The target is Shufflon protein B from Enterobacteriaceae.

Target sequence: MQACQSGTWRKVGSGELQIATAQATGWRFPGTTATCPTGKRVTGGGGICTSRTGYIWLTRSFPSANNSWSAACDTTEDQNGSITVYAICQ

Starting binder sequence: RIQIQFFFYGLEDEEIILEAMALIMEAMMQQFLENGGDDDDDPEYIEDMLEAAERLERRFRRLGGRSRRYQRMFRSFRRLLRRRRRS

Co-folded model of the target and the binder:
């Protein structure tokens, strides 16, 4: 079953650096991708995994394209977890 | 817990890295404020967010970050999270 994924592009500062974010909830393996605005390149990124039990691990975090960052979690239990992915865009 | 990780690559200037860390903290604060409700009251969520904020603040200071604006922002976010943790 594919988890529903959504991306939200947000400007969180001024100047040339911007943060793009994306958030997803999913069973066992939530994951998503944050994509930079057109014309900017990813220069870093990360993710935050959360669950109601606190039992969850960030399992992947990587630049998945010139302008995107992808990450995923593992809840290690039969439960839902949530991830927020951040792309640092320049 | 390994629930949070941030990588900085392709950024060569310590000032730009410091700005990136501050922008990440601002994004975390904005998301926290927008996602109020049940997730805000979950003790594990609050603890994870507090740990994330503290790690970013420590790294900001280790790289020599001294901006009073960013330090006030970090402190305000920590106080907000601690208040929610007590409820």
């Amino acid at each position: 079953m594919q988890a529903c994924q959504s991306g939200t592009w947000r400007k969180v500062g001024s100047g040339e650096l911007q943060i793009a974010t994306a958030q997803a909830t999913g069973w066992r393996f939530p994951g998503t991708t944050a994509t930079c605005p057109t014309g900017k390149r990813v220069t870093g990124g990360g993710g935050i995994c959360t669950s109601r039990t606190g039992y969850i691990w960030l399992t992947r975090s990587f630049p998945s394209a010139n302008n995107s960052w992808s990450a995923a979690c593992d809840t290690t239990e039969d439960q839902n977890g949530s991830i927020t992915v951040y792309a640092i865009c320049q | 817990r390994i629930q949070i990780q941030f990588f900085f690559y392709g950024l060569e200037d310590e000032e730009i890295i410091l700005e990136a860390m501050a922008l990440i903290m601002e994004a975390m604060m904005q998301q926290f404020l927008e996602n109020g409700g049940d997730d805000d009251d979950d003790p594990e969520y609050i603890e994870d967010m507090l740990e994330a904020a503290e790690r970013l603040e420590r790294r900001f200071r280790r790289l020599g970050g001294r901006s009073r604006r960013y330090q006030r922002m970090f402190r305000s976010f920590r106080r907000l999270l601690r208040r929610r943790r007590r409820s």

All structures and binding effects described here are computed predictions, not measurements.

What effect do the binder edits G10D and Q30W have on binding? Predicted binding suffers against the baseline, the best design so far. G10 is a loop residue that grazes target T43, while Q30, in the first helix, has no lasting target contact. The variant cannot be placed reliably on the target, so neither edit can be singled out.

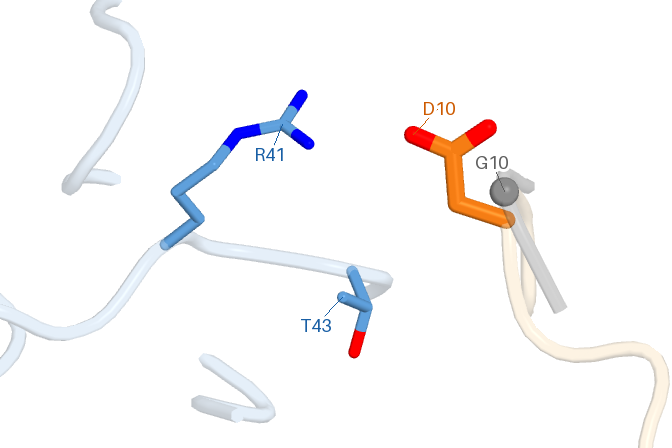
G10D near target R41 and T43, with the old side chain gray, the new one orange and target residues blue. Dashes in these pictures mark polar contacts in a single prediction; the text counts only contacts that most of the models share.

Are A27M and N35Y neutral for binding? No, they are predicted to be detrimental. In the binder's first helix, A27 rests against target Y86 and N35 brushes target Q23. Both replacements are bulkier and may crowd this face, though no dependable pose emerges to show it.

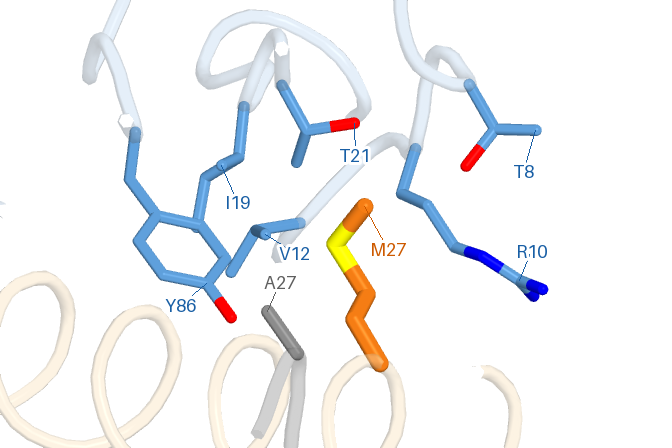
A27M with target I19, T21 and Y86 among the residues drawn.

How do I4A and G10D look for binding? Promising: predicted binding improves, and both edits enter the baseline. On the binder's strand, A4 still leans on target I48, so a methyl group appears sufficient there. D10 grazes target T43 just as glycine did. These similar contacts leave the gain unexplained, but G10D is evidently tolerable in this combination.

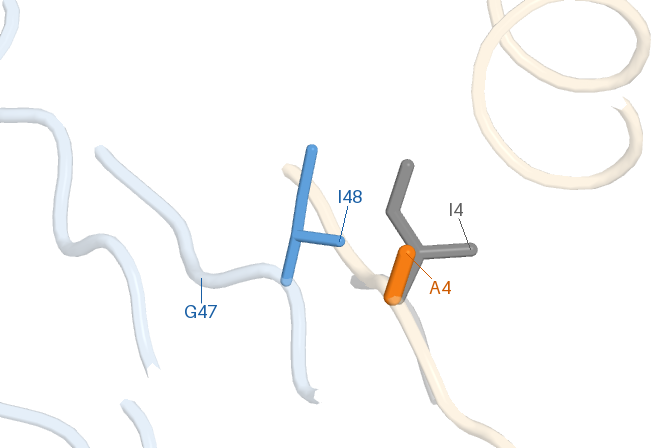
I4A beside target G47 and I48.

Does the variant with R1H, F6Q and D10L gain or lose affinity? It is predicted to lose affinity, and its placement is uncertain. In the baseline, R1 hydrogen-bonds to the target's G54 backbone and lies against its W57, D10 skims target T43, and the strand residue F6 covers target G46, I48 and Y86. Replacing a ring with a polar amide on that largely nonpolar patch is a plausible cost, although it is not tested alone.

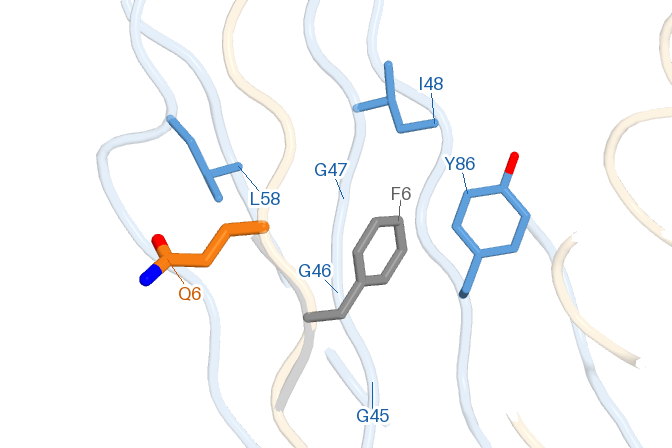
F6Q with target G46, I48 and Y86 among its surroundings.

What do Q3L and F8N do to binding? Predicted binding suffers badly, with no convincing pose. The binder's Q3 pairs its backbone with target C49, hydrogen-bonds to the target's G54 backbone and touches its I56. Leucine has no side-chain group for hydrogen bonding. Further along, asparagine is a small, polar substitute for F8, which sits against the hydrophobic target I88.

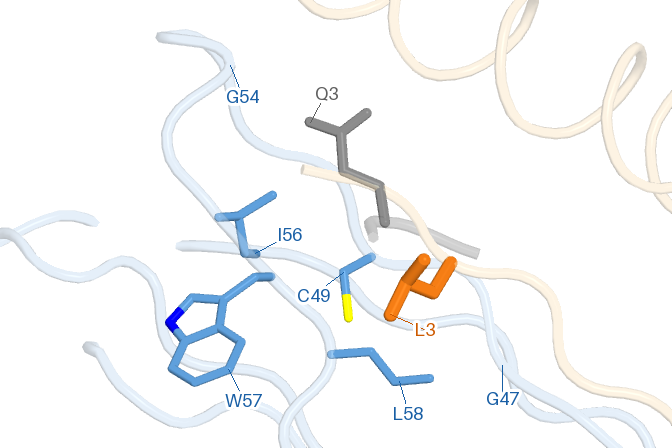
Q3L near target C49, G54 and I56.

Are I2G and E44D neutral changes? Yes, essentially neutral in the prediction, and the baseline stays. Binder position 2 switches its backbone hydrogen bond from target L58 to G54. In the second helix, the shorter D44 keeps glutamate's charge and its contacts with target R52 and T53. Binder Q5 and D10 settle against target L58 and T43 respectively, while R1 leaves target W57, so gains and losses may cancel.

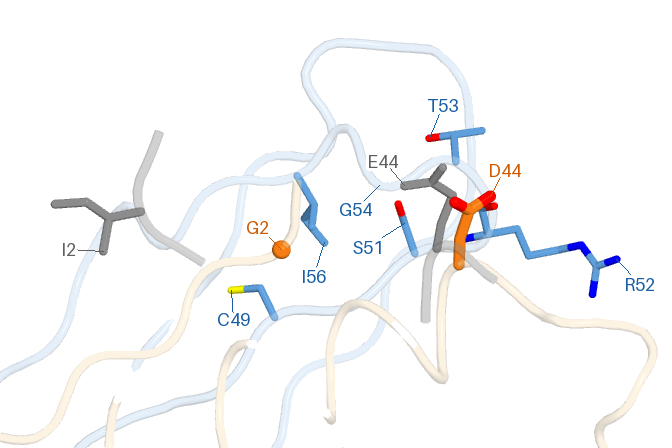
E44D and I2G with target R52, T53, G54 and nearby residues.

How does binding look with A4V and F8V? Very poor: it is predicted to deteriorate sharply, and no reliable complex forms. These strand positions face target I48 and I88, respectively. Position 4 has already accommodated the larger isoleucine, so suspicion falls more on F8V. Valine is hydrophobic but may lack the ring's reach.

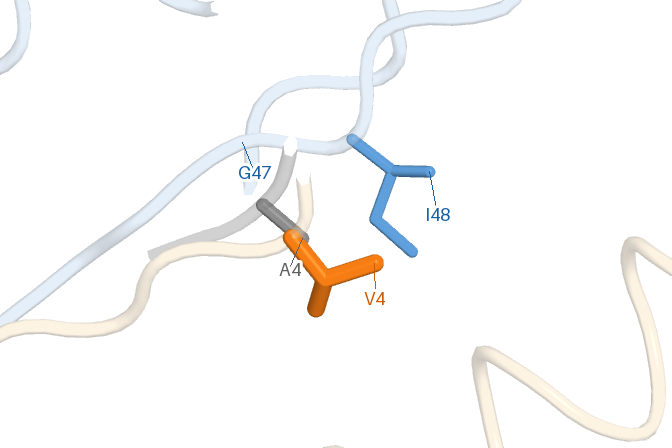
A4V next to target G47 and I48.

Is affinity gained or lost with Q31M and E44N? Neither: predicted affinity is roughly conserved, and the edits are not kept. In the first helix, M31 still touches target Q23 but gives up glutamine's hydrogen bonds to target T84 and Y86. N44 trades packing against target R52 and T53 for a hydrogen bond to the R52 backbone and contact with G54. Binder M49 also replaces A52 against target I48. The new interactions may offset those lost.

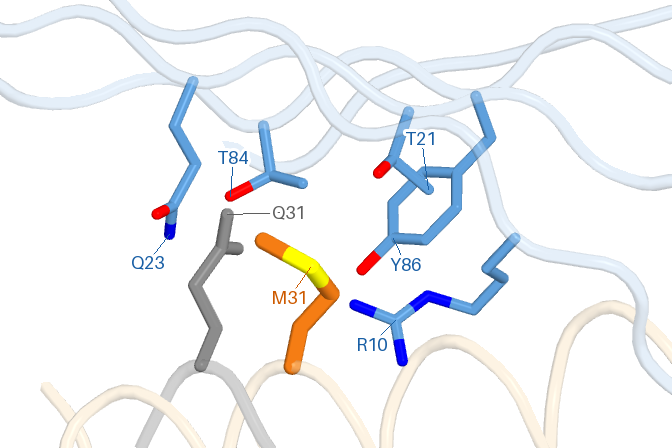
Q31M with target Q23, T84 and Y86 among the residues shown.

How do Q3D and L11Y affect binding? Binding is predicted to suffer, and the binder's position becomes unclear. Unlike glutamine, a charged aspartate cannot donate a side-chain hydrogen bond to backbone oxygens around target G54. L11Y puts a larger ring in the loop that meets target T43. Their separate effects are unresolved.

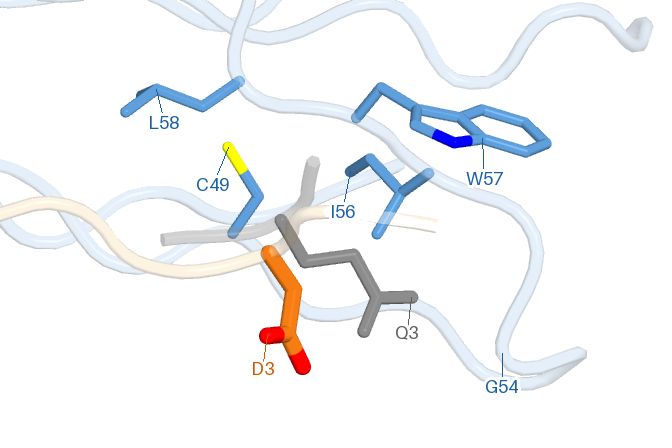
Q3D near target C49, G54 and I56.

Is the combination of F8E, A20F and A52E neutral? No, it is predicted to be severely detrimental, leaving no trustworthy pose. The binder's F8 and first-helix A20 both meet target I88, while second-helix A52 meets target I48. The variant brings charges to both isoleucines and puts a ring where a methyl group fitted, any of which could disrupt packing.

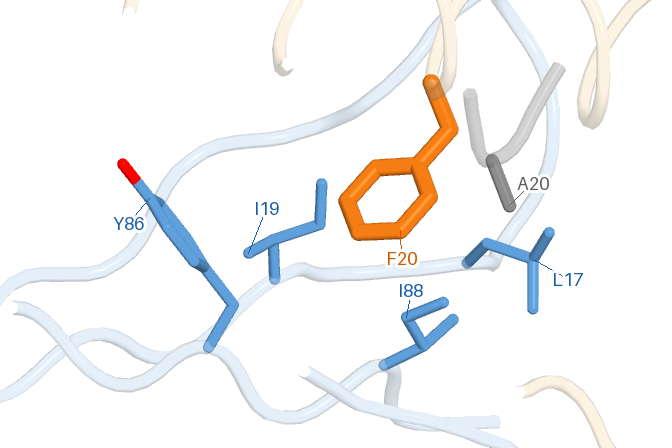
A20F among target L17, I19, Y86 and I88.

What is the outlook for F8D with D48N? Very poor: modelled binding deteriorates greatly, without a settled pose. D48, in the binder's second helix, only skirts the target's C49 to I56 region, and asparagine preserves its size. F8D places a charge by target I88. Every variant lacking F8 has fared very badly, which suggests that the ring is an anchor, though it is always edited alongside something else.

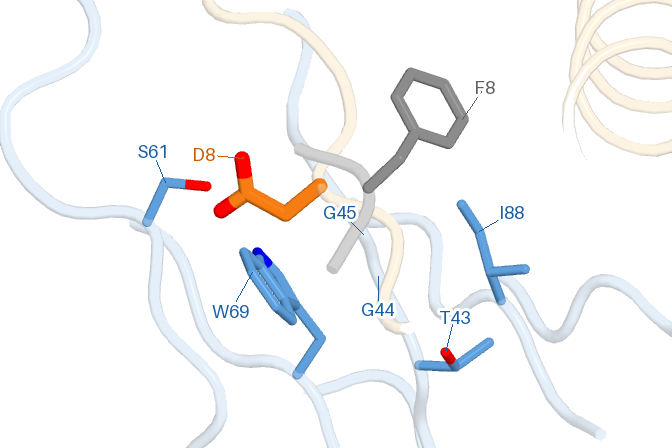
F8D laid onto the earlier design's pose, with target W69 and I88 among the residues drawn.

Do Q3N and F7A raise or lower affinity? They raise predicted affinity, and both join the baseline. N3 keeps the backbone pairing with target C49, and its shorter amide bonds to that residue's backbone instead of G54's. A7 retains both the backbone bond to target G45 and the contact with target W69, so this strand position seems not to need a ring. Elsewhere, binder Q31 bonds to target Q23, and binder D48 engages target T50 and the S51 backbone. The gain may be shared among these changes.

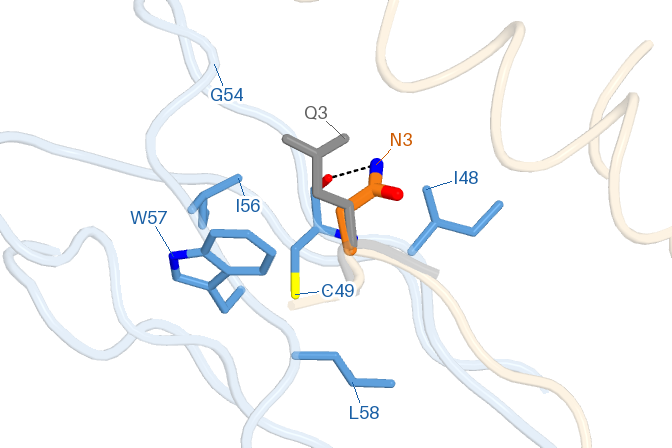
Q3N with target C49, G54, I56 and their neighbours.

What effect does pairing I2G with D48N have? Predicted binding improves, and both edits are carried forward. G2 holds the backbone bond to target L58, which requires no side chain. N48, like aspartate, rests on target T50 and bonds to the S51 backbone, but without a charge. Binder E44 slips off target R52. The contacts do not explain the improvement, although it supports F8D as the main liability when D48N appeared earlier.

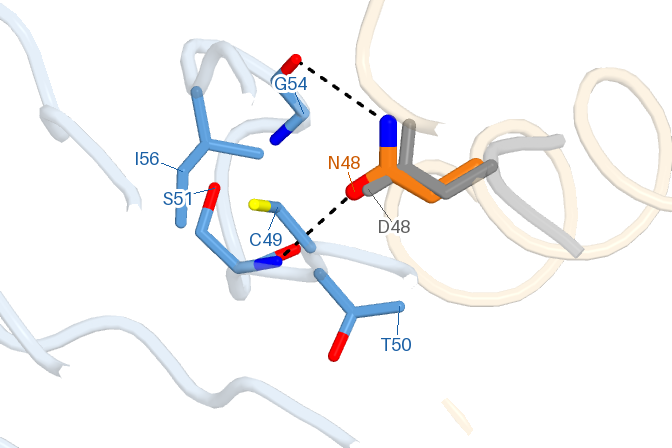
D48N beside target T50, S51 and G54.

Are Q5N, D13S and L23D neutral together? No, the prediction is unfavourable. N5 preserves the strand's backbone bond to target G47, and loop position 13 makes no persistent contact either way. In the first helix, L23 spans target L17 and I19, whereas D23 reaches only I19. A short, charged side chain on this hydrophobic patch is the likeliest cause.

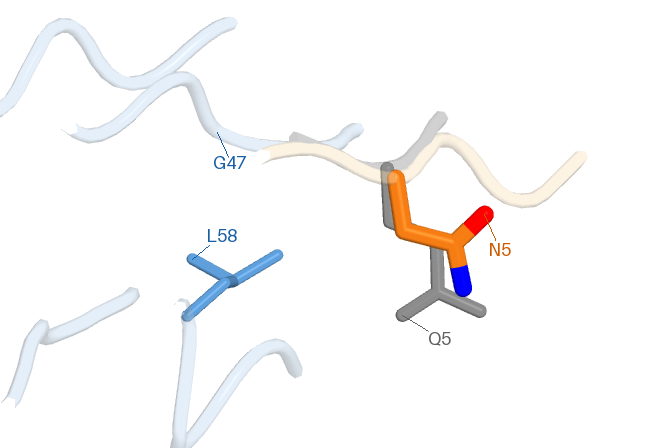
Q5N next to target G47 and L58.

How do L11I and N48R look for binding? Poor: predicted binding declines. I11 touches target T43, which L11 does not steadily do in this baseline, and binder Y9 and D10 gain backbone bonds to it. However, R48 exchanges the contacts with target T50 and S51 for a bond to the G54 backbone. Binder M49 and A52 also leave target T50 and I48, suggesting that the long arginine unseats the second helix.

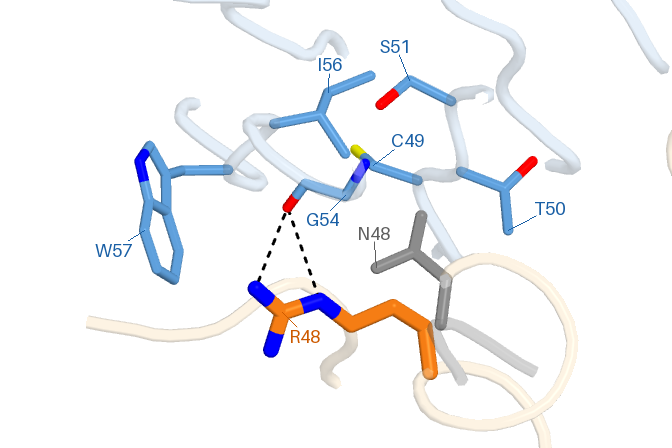
N48R with target T50, S51, G54 and surrounding residues.

Does affinity rise or fall with E26Q, Q30E and E44G? Predicted affinity rises greatly, and all three edits enter the baseline. First-helix positions 26 and 30 have no sustained target contact before or after. G44 gives up packing against target T53 and forms a backbone-to-backbone bond with target R52, while binder Y45 forms one with target S51. Binder N48 and D10 add contacts with target G54 and T43, respectively. Glycine may let the second helix approach the target's loop more closely, which would explain why aspartate and asparagine brought no such gain, but the edit is not isolated.

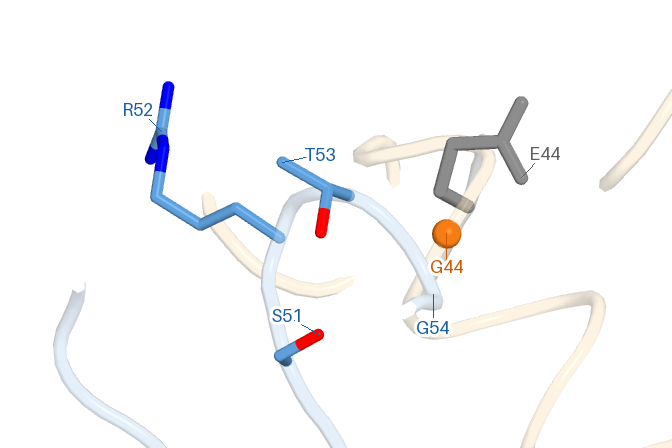
E44G alongside target S51, R52, T53 and G54.

What happens to binding with L11Y and M29E? It is predicted to suffer. Y11 keeps leucine's current contact with target T43 and adds a hydrogen bond, but binder D10 loses its hold on that residue and binder E19 loses its bond to target S14. First-helix position 29 stays out of steady contact. The added bond apparently fails to pay for the other changes.

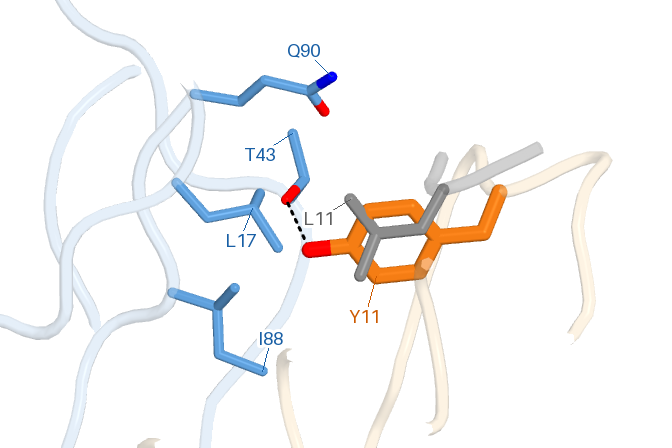
L11Y among target L17, T43, I88 and Q90.

Is L11Y with R66K a neutral change? Yes, predicted binding is about the same, so the baseline stands. Here Y11 has no stable target contact, binder Y9 leaves target G44, and binder E19 again loses its bond to target S14. R66K keeps a positive charge in a loop that does not engage the target. The contacts do not show why these losses are tolerated, but M29E may have contributed to the previous decline.

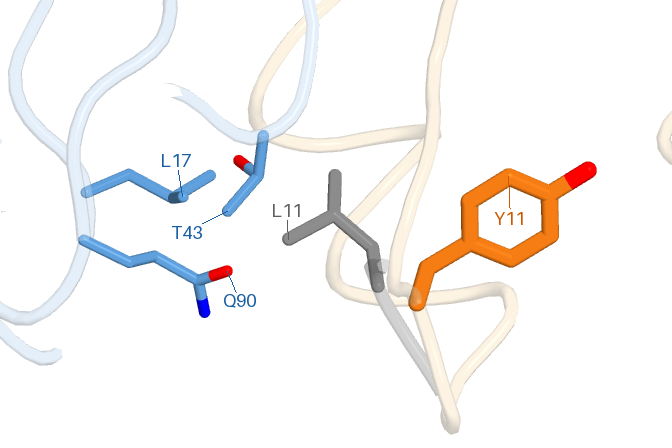
L11Y near target L17, T43 and Q90.

How does the variant with N3E, A4G and A20S look? Poor, with weaker predicted binding. E3 loses asparagine's bonds to target C49 and its present contact with target I56. G4 leaves target I48 and merely grazes L58, while the more polar S20 stays against target I88. Binder G2, F8 and D10 lose their respective contacts with target L58, I88 and T43, although binder F6 and N48 pick up target G46 and C49. The charge at position 3 and the flexibility at position 4 may loosen the strand.

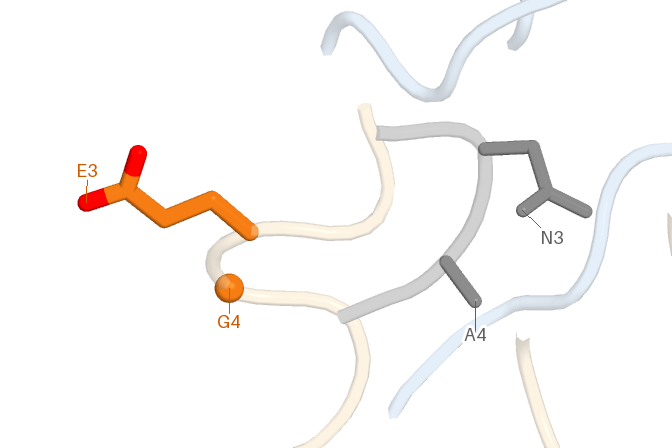
N3E and A4G, with the old binder laid onto the new pose and no target residue close enough to draw.

The best design overall carries I2G, Q3N, I4A, F7A, G10D, E26Q, Q30E, E44G and D48N. Its predicted binding is far better than the starting design's, and its interface is modelled with confidence.

Final binder sequence: RGNAQFAFYDLEDEEIILEAMALIMQAMMEQFLENGGDDDDDPGYIENMLEAAERLERRFRRLGGRSRRYQRMFRSFRRLLRRRRRS

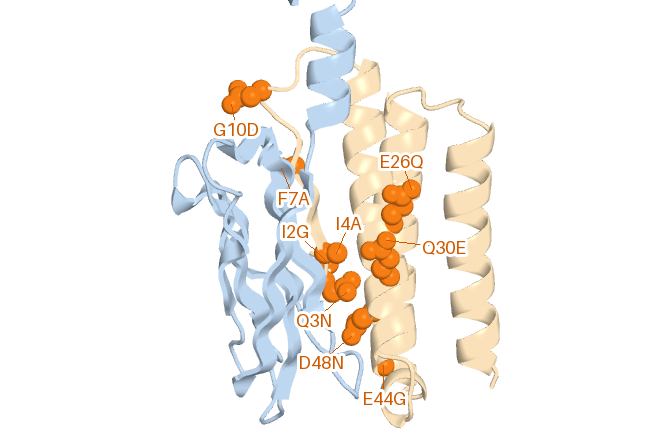
The whole final complex, with the target pale blue, the binder pale orange and side chains that differ from the start as orange spheres.

The predictions favor a binder whose N-terminal segment pairs its backbone with target L58, C49, G47, G45 and T43. Along it, position 3 suits a small neutral amide, alanine suffices at 4 and 7, and glycine at 2. Aromatic rings carry much of the packing: F6 against target I48 and Y86, F8 against target I88, and the unedited Y9 against target P63 and W69.

In the first helix, the predictions favor alanines at 20 and 27, facing target I88 and Y86, and a hydrophobic residue at 23 over target L17 and I19. Near the start of the second helix, they favor G44 and N48, which bond to the backbone of the target's S51 to G54 loop, with binder D42 forming a salt bridge to target R52.

Above all, they argue against replacing F8. They also discourage leucine or acids at 3, glycine at 4, polar substitutes at 6 and 23, extra bulk at 20 and 27, and arginine at 48, though each of these warnings comes from a variant with several edits.